Researcher: The target is a DUF1876 domain-containing protein from Micromonosporaceae.

Target sequence: MTAMKRWNVEILIGEVDNRTYAEAQLYDEIRDDLVGTGQARLRPDEPDIPEIGDEIAVSRALSELGHRLLVAAAGDLEEATHHHVSLER

Starting minibinder: PTVEELAERLEQAGNFDELEETIRQLLEIAERTLDEELVKFIIRQHPAFARRIGPGGPQLQNNPARYFELQAEINRVQDRVIARIKALRAQ

The predicted pose of the binder on its target:
Amino acid sequence: MTAMKRWNVEILIGEVDNRTYAEAQLYDEIRDDLVGTGQARLRPDEPDIPEIGDEIAVSRALSELGHRLLVAAAGDLEEATHHHVSLER
Amino acid sequence: PTVEELAERLEQAGNFDELEETIRQLLEIAERTLDEELVKFIIRQHPAFARRIGPGGPQLQNNPARYFELQAEINRVQDRVIARIKALRAQ
Repeated sequence: MTAMKRWNVEILIGEVDNRTYAEAQLYDEIRDDLVGTGQARLRPDEPDIPEIGDEIAVSRALSELGHRLLVAAAGDLEEATHHHVSLER
Repeated sequence: PTVEELAERLEQAGNFDELEETIRQLLEIAERTLDEELVKFIIRQHPAFARRIGPGGPQLQNNPARYFELQAEINRVQDRVIARIKALRAQ
């Protein structure tokens, strides 16, 4: 028996001056409490292309979200087994 | 105000100033009492506010840095609460 699940990630991007901020929220039917954030600053010597800041900020927000998800999984495993779990690098 | 009153105020926040003030009061309580579930509740409310208001609305356009930096602060408090709870369990 195979089961499919759907998760949703909503991304909000804010651009102001030479900075881009991003927020990535993971939620599914059970949880909606994992949020990653990221930001990017364009250097004075870089082209002012907003898409580059968006890509960097979103990448960082998604990376943080991924890390927080891994931490949550370690916590869930510890709960189920009553043992300390060390995260892999 | 009680945690319940603040939580209701947070869910009903109609502008960012109200949201931010209420979040900061709840975060102080959650960190002082190591209330992990309260931190999880707070985390959900910040992006829920954005969904209610819309990212193009004047509440968010006038406060872009403040809005995003607040979620980063909420995450940092969560990290501290989780770390403190783990340290106490290791004793």

Modeller: All structures and outcomes here are computed, and none has been confirmed by experiment.

Researcher: If Phe68→Tyr + Gln78→Lys, both in the binder's fifth helix, were the only differences from the starting design, would binding remain the same?

Modeller: No, it is predicted to decrease. Phe68 covers the target's Leu12 to Gly14 and Tyr21 to Glu23. Tyrosine keeps most of that and adds backbone hydrogen bonds, but Lys78 loses glutamine's hydrogen bond to target Arg68 and may be repelled by it. Either edit could be responsible.

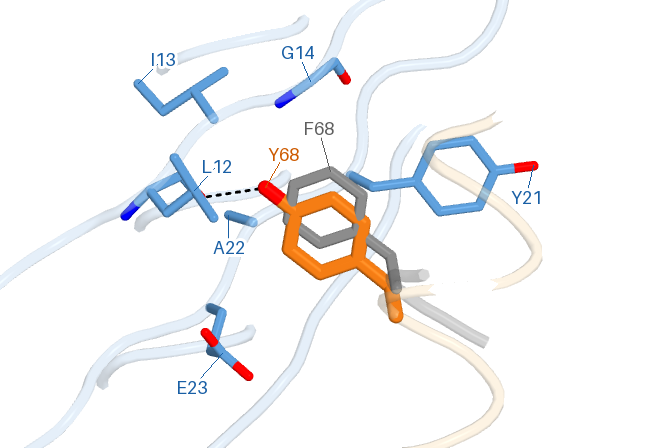
Phe68→Tyr beside target Leu12, Gly14 and Tyr21, with the old side chain gray, the new one orange and target residues blue. Here and below, any dashes link polar atoms that lie close in one sampled model; the discussion ignores those that don't recur across predictions.

Researcher: Does Phe68→Ile cost us anything in binding?

Modeller: Yes, predicted binding is weaker. Isoleucine reaches only Tyr21 and Glu23 of that target patch, and binder Tyr67 loses its hydrogen bond to Glu23. In this setting, the broad ring seems to cover the strands better.

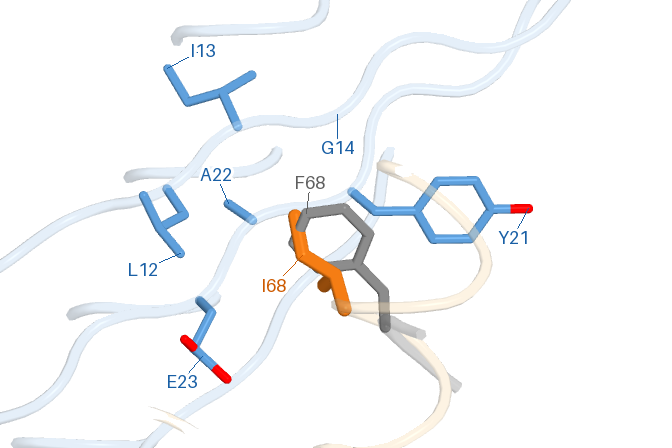
Phe68→Ile beside target Leu12, Tyr21 and Glu23.

Researcher: Is my colleague right that Pro47→Thr, in the third helix, binds more poorly?

Modeller: No, it is predicted to bind more strongly. Proline only rests against target Gln25, whereas threonine keeps that contact and adds a hydrogen bond. It also restores a backbone NH, which may suit the helix. This mutant becomes the parent sequence.

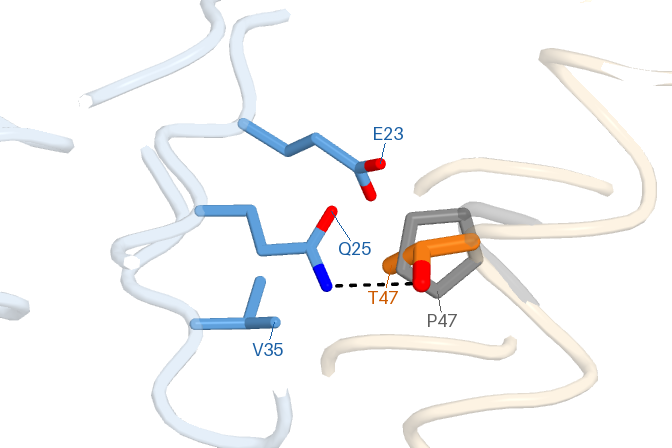
Pro47→Thr with target Glu23, Gln25 and Val35.

Researcher: How does Glu69→Gly alter recognition of the target?

Modeller: Predicted recognition worsens sharply. Glu69 lies against target Tyr21 and hydrogen-bonds to it, while glycine makes no lasting contact. Binder Ala65 also leaves Tyr21, and Asn75 loses its bond to the target's Val35 backbone. Glycine's flexibility may loosen the fifth helix.

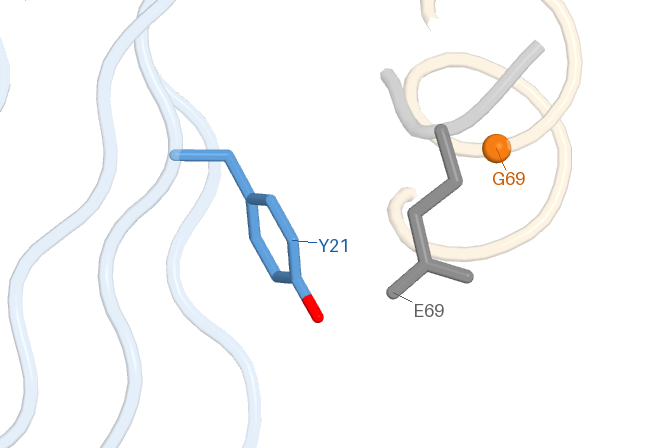
Glu69→Gly next to target Tyr21.

Researcher: For Arg51→Tyr, in the third helix, which way does binding move?

Modeller: Downward, in the prediction. Arg51 forms a salt bridge with target Glu10 and a hydrogen bond with Gln25. Tyrosine touches and hydrogen-bonds to Glu10 only, and a neutral side chain probably suits this acidic surface less well.

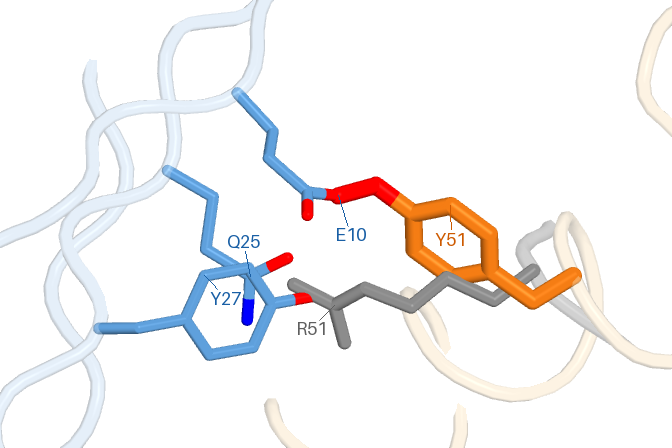
Arg51→Tyr with target Glu10, Gln25 and Tyr27.

Researcher: With Lys40→Gln as the only difference from the parent sequence, would binding stay the same?

Modeller: No, it is expected to fall steeply. Lys40, in the third helix, rests against Asp33 in an acidic target loop. Glutamine merely grazes target Arg68, and binder Ile43 loses Asp33 too. Positive charge may help hold this helix against the loop.

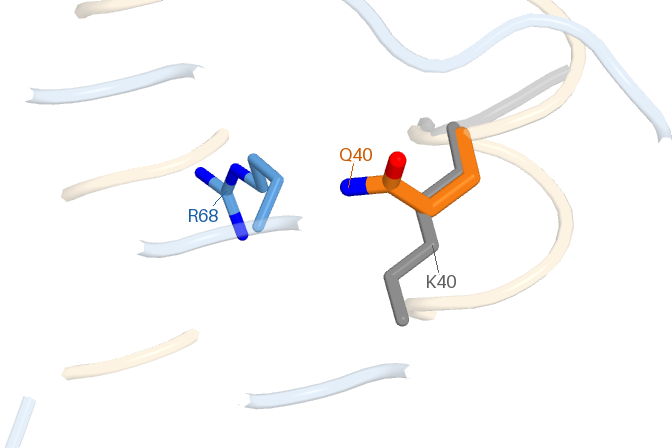
Lys40→Gln near target Arg68, with the old binder superimposed on the new pose.

Researcher: Is there a cost to Phe68→Val?

Modeller: Yes, a large predicted loss. Valine touches only target Val16 and Tyr21, and the hydrogen bonds from binder Thr47, Arg51 and Glu69 disappear. Shrinking the ring this far, with nothing to compensate, seems to unsettle both contacting helices.

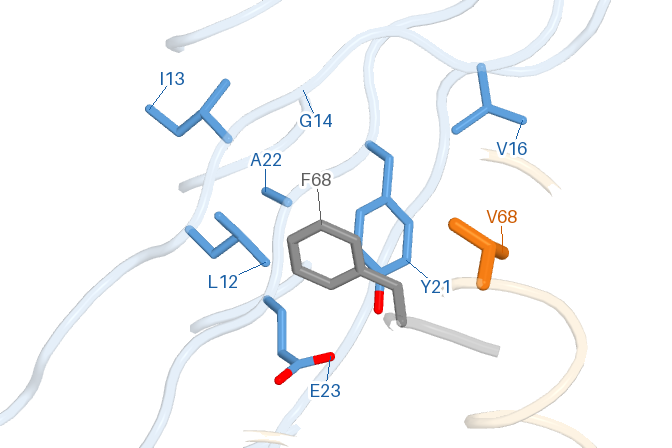
Phe68→Val with target Leu12, Val16, Tyr21 and Glu23.

Researcher: My colleague thinks Gln71→Asp weakens binding. Is that true?

Modeller: Your colleague is right by the prediction, and the drop is large. Gln71, in the fifth helix, lies on the target's strand residues Val35 and Thr37. The mutant has no reliable placement, so its contacts are unknown, but a carboxylate near target Glu23 could be repelled.

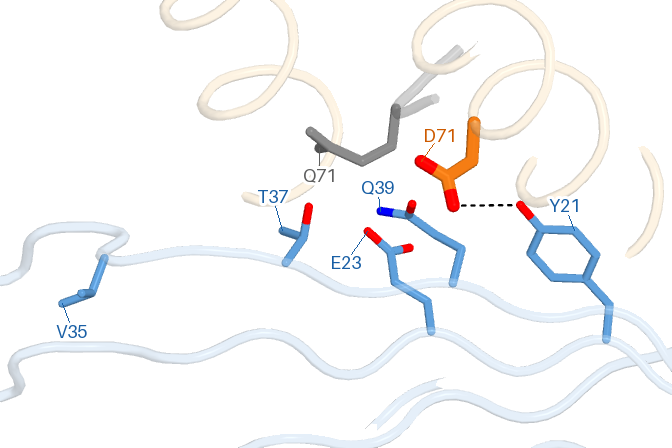
Gln71→Asp with target Glu23, Val35 and Thr37.

Researcher: What does Phe68→Leu + Asp79→Asn do to recognition?

Modeller: It becomes much worse in the model, and the binder's position is uncertain. The pair removes both the ring on the target's strands and the charge that Asp79, further along the fifth helix, pairs with target Arg68. Their effects cannot be separated.

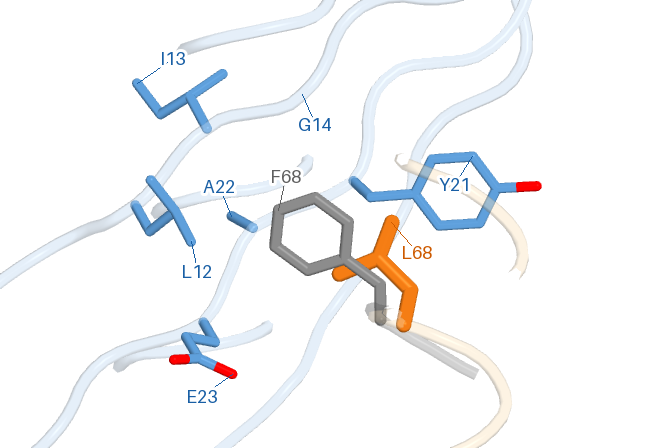
Phe68→Leu with target Leu12, Tyr21 and Glu23, the mutant overlaid on the earlier design's pose.

Researcher: In which direction does Ala50→Leu shift binding?

Modeller: Predicted binding hardly shifts. Alanine, in the third helix, scarcely reaches target Leu12, while leucine packs against it. However, binder Thr47 and Arg51 lose their hydrogen bonds to target Gln25, so gains and losses may cancel. The parent sequence keeps Ala50.

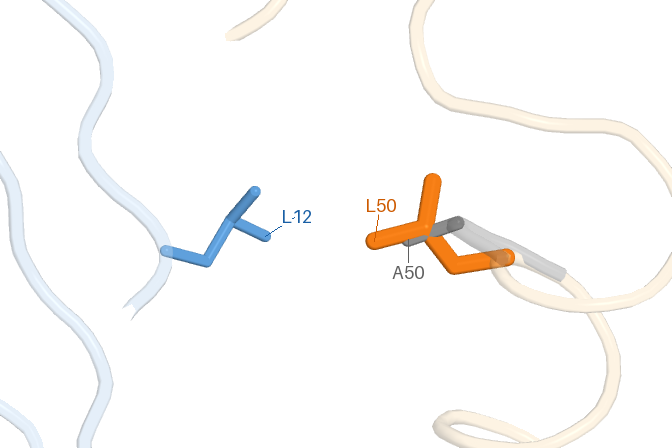
Ala50→Leu beside target Leu12.

Researcher: Would binding be unchanged with Asn75→Asp alone?

Modeller: No, the model predicts a severe decrease and finds no dependable pose. Asn75, in the fifth helix, hydrogen-bonds to the target's Val35 backbone and Glu64, and touches Arg68. Aspartate has much the same shape but lacks the amide donor, and would probably repel Glu64.

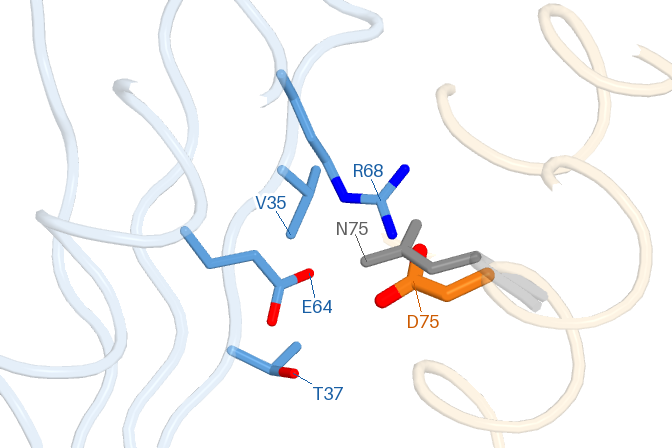
Asn75→Asp with target Val35, Glu64 and Arg68, the mutant overlaid on the earlier design's pose.

Researcher: Do we give up any binding with Tyr67→Asn?

Modeller: Yes, a great deal of predicted binding, and the docking becomes uncertain. From the fifth helix, Tyr67 packs against target Leu12 and Glu23 and hydrogen-bonds to the latter. Asparagine is probably too short and polar to do both jobs.

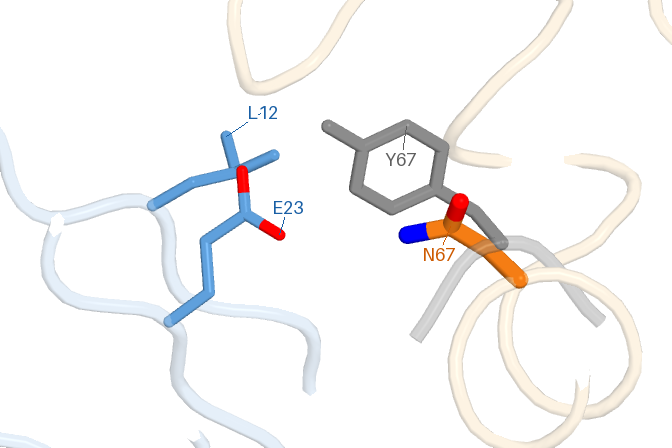
Tyr67→Asn with target Leu12 and Glu23, the mutant overlaid on the earlier design's pose.

Researcher: Does Lys40→Met + Arg51→Phe bind more poorly, as my colleague suspects?

Modeller: Yes, far more poorly in the prediction, with no settled arrangement. The third helix loses the positive charges facing target Asp33 and Glu10. That fits the earlier single edits at these positions, though neither new residue is tested alone.

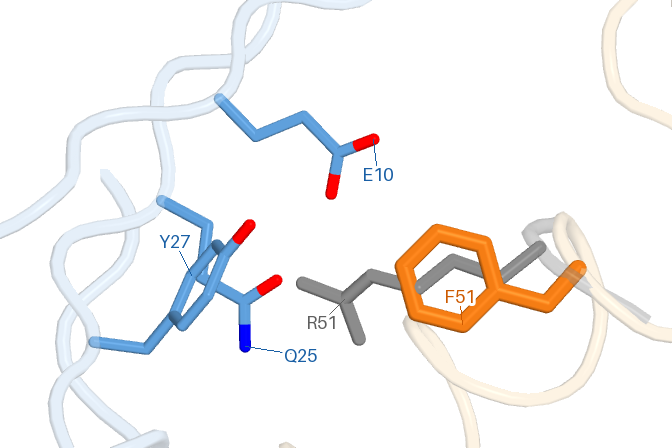
Arg51→Phe with target Glu10, Gln25 and Tyr27, the mutant overlaid on the earlier design's pose.

Researcher: How is recognition affected by Asp79→Met + Lys86→Phe?

Modeller: Modelled recognition deteriorates greatly, leaving no trustworthy pose. Methionine cannot form Asp79's salt bridge to target Arg68, and phenylalanine replaces a lysine that just brushes target Glu78. Hydrophobic groups seem ill suited to these charged helical residues, but either edit could dominate.

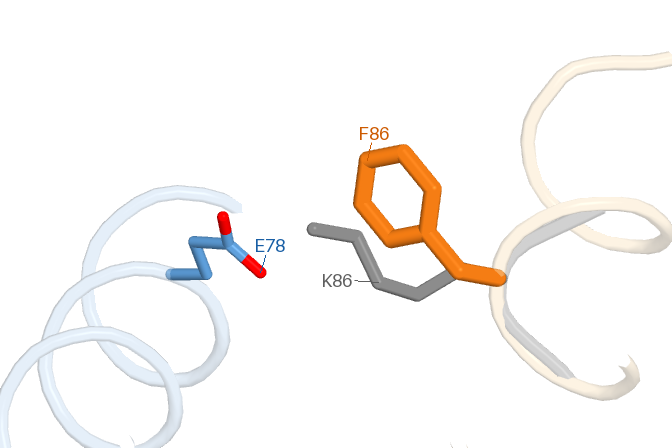
Lys86→Phe near target Glu78, the mutant overlaid on the earlier design's pose.

Researcher: Which way does binding go with Arg51→Asn + Lys86→Arg?

Modeller: Downward, as computed. Asn51 hydrogen-bonds to target Tyr27 instead of engaging Glu10 and Gln25, while Arg86 gains a salt bridge to target Glu78. The new bridge apparently fails to make up for losing Arg51, although the edits are not separated.

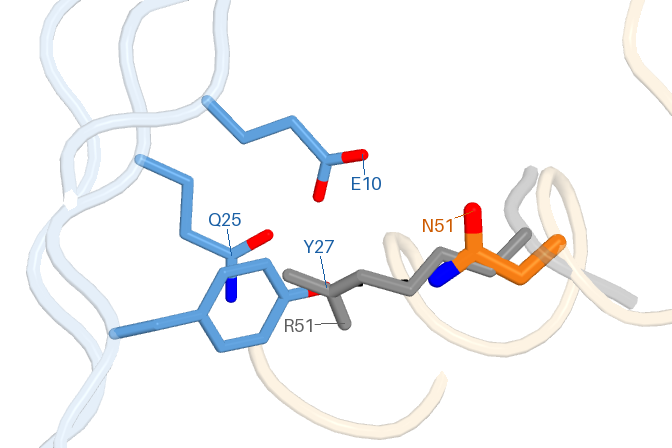
Arg51→Asn with target Glu10, Gln25 and Tyr27.

Researcher: If Phe68→Ile + Gln71→Ser were the only differences from the parent sequence, would binding remain the same?

Modeller: No, it is predicted to increase. Ile68 gives up the target's Leu12 to Gly14, keeps Tyr21 to Glu23 and reaches Thr37. Position 71 leaves Val35 and Thr37, with serine hydrogen-bonding to Glu23. Binder Lys40 also gains a salt bridge to target Asp32, and Thr47 switches its hydrogen bond from Gln25 to Asp33. Isoleucine fared worse beside Gln71, so the smaller serine may give it room, but serine is not tested alone. This becomes the parent sequence.

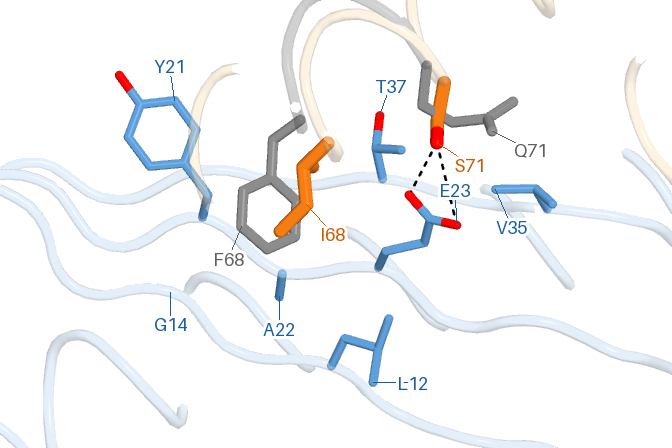
Phe68→Ile + Gln71→Ser with target Tyr21, Ala22, Glu23 and Thr37.

Researcher: Does Pro55→Ala + Asp79→Phe cost any binding?

Modeller: Yes, the predicted loss is large, and the binder cannot be placed reliably. Pro55, in a loop, only skims target Leu12, while Asp79 pairs with target Arg68. Losing that salt bridge is a plausible cause, but the loop may also need proline's rigidity.

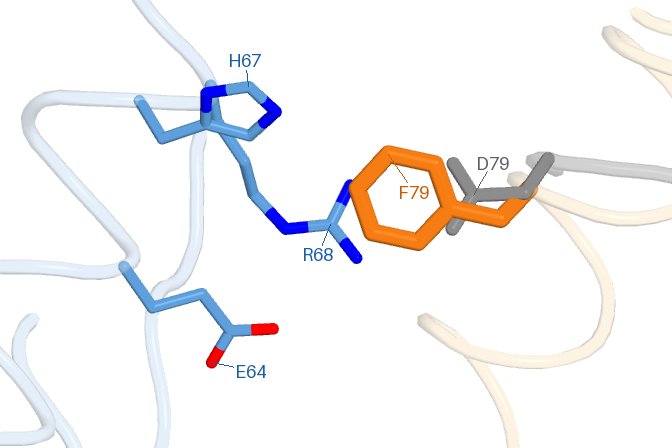
Asp79→Phe with target Glu64, His67 and Arg68.

Researcher: My colleague expects Arg44→Glu to bind more poorly. Does it?

Modeller: Yes, it is predicted to bind much more poorly, with no convincing pose. Arg44, in the third helix, hydrogen-bonds to the target's Arg31 backbone and forms a salt bridge with Asp33. Reversing its charge probably turns attraction to that acidic loop into repulsion.

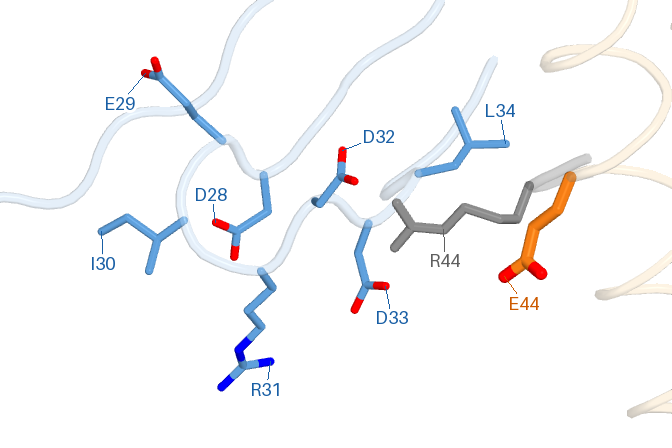
Arg44→Glu beside target Arg31, Asp32 and Asp33.

Researcher: How does Pro64→Thr + Ile68→Phe alter recognition?

Modeller: Predicted recognition is about the same. Thr64, in the fifth helix, keeps proline's contact with target Gly14 and adds Val16. Phe68 regains Leu12 to Gly14 but leaves Thr37. With Ser71 present, either residue seems workable at 68, though Thr64 could mask a difference. Neither edit is kept.

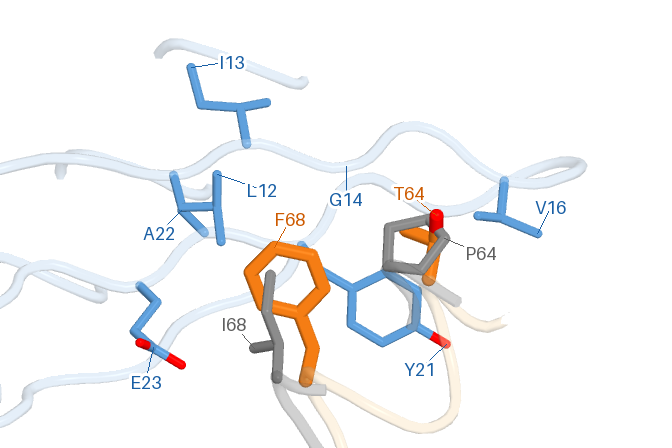
Pro64→Thr + Ile68→Phe with target Leu12, Gly14, Val16 and Tyr21.

Researcher: Which design is best overall?

Modeller: The one carrying Pro47→Thr + Phe68→Ile + Gln71→Ser. It is predicted to bind far better than the starting design, with a confidently modelled interface.

Final sequence: PTVEELAERLEQAGNFDELEETIRQLLEIAERTLDEELVKFIIRQHTAFARRIGPGGPQLQNNPARYIELSAEINRVQDRVIARIKALRAQ

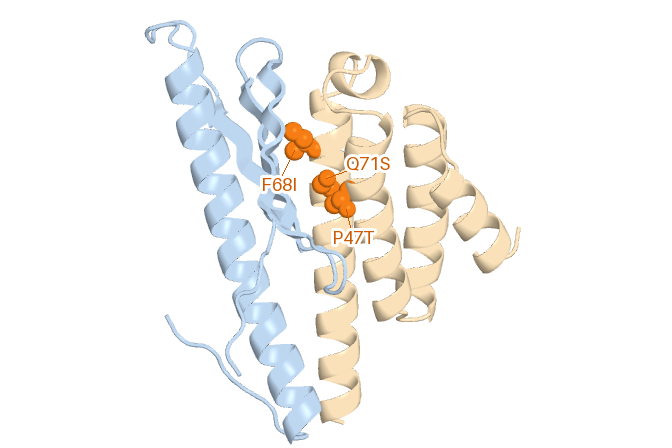
The final complex, with the target pale blue, the binder pale orange and side chains that differ from the start as orange spheres.

Researcher: What does this target want from a binder?

Modeller: The predictions favor a positively charged third helix facing the target's acidic loop. In the final design, binder Lys40 pairs with Asp32, while Arg44 and Arg51 pair with Asp33. Ile43 packs against Asp33, and the small, polar Thr47 hydrogen-bonds to it.

On the fifth helix, they favor Tyr67 against target Leu12, Glu69 against Tyr21, and a sizeable hydrophobic residue at 68 over Tyr21 to Glu23. That means phenylalanine when 71 is glutamine, while isoleucine works with a serine there that bonds to Glu23. Further along, they favor the Asn75 amide for target Val35 and Glu64, and Asp79 for target Arg68, though 79 is only ever changed alongside another position.

They argue against acidic residues at binder positions 44, 71 and 75, removing the charge at 40 or 51, glycine at 69, and small replacements such as Asn67 or Val68. Extra contacts alone, like those of Leu50, need not improve predicted binding.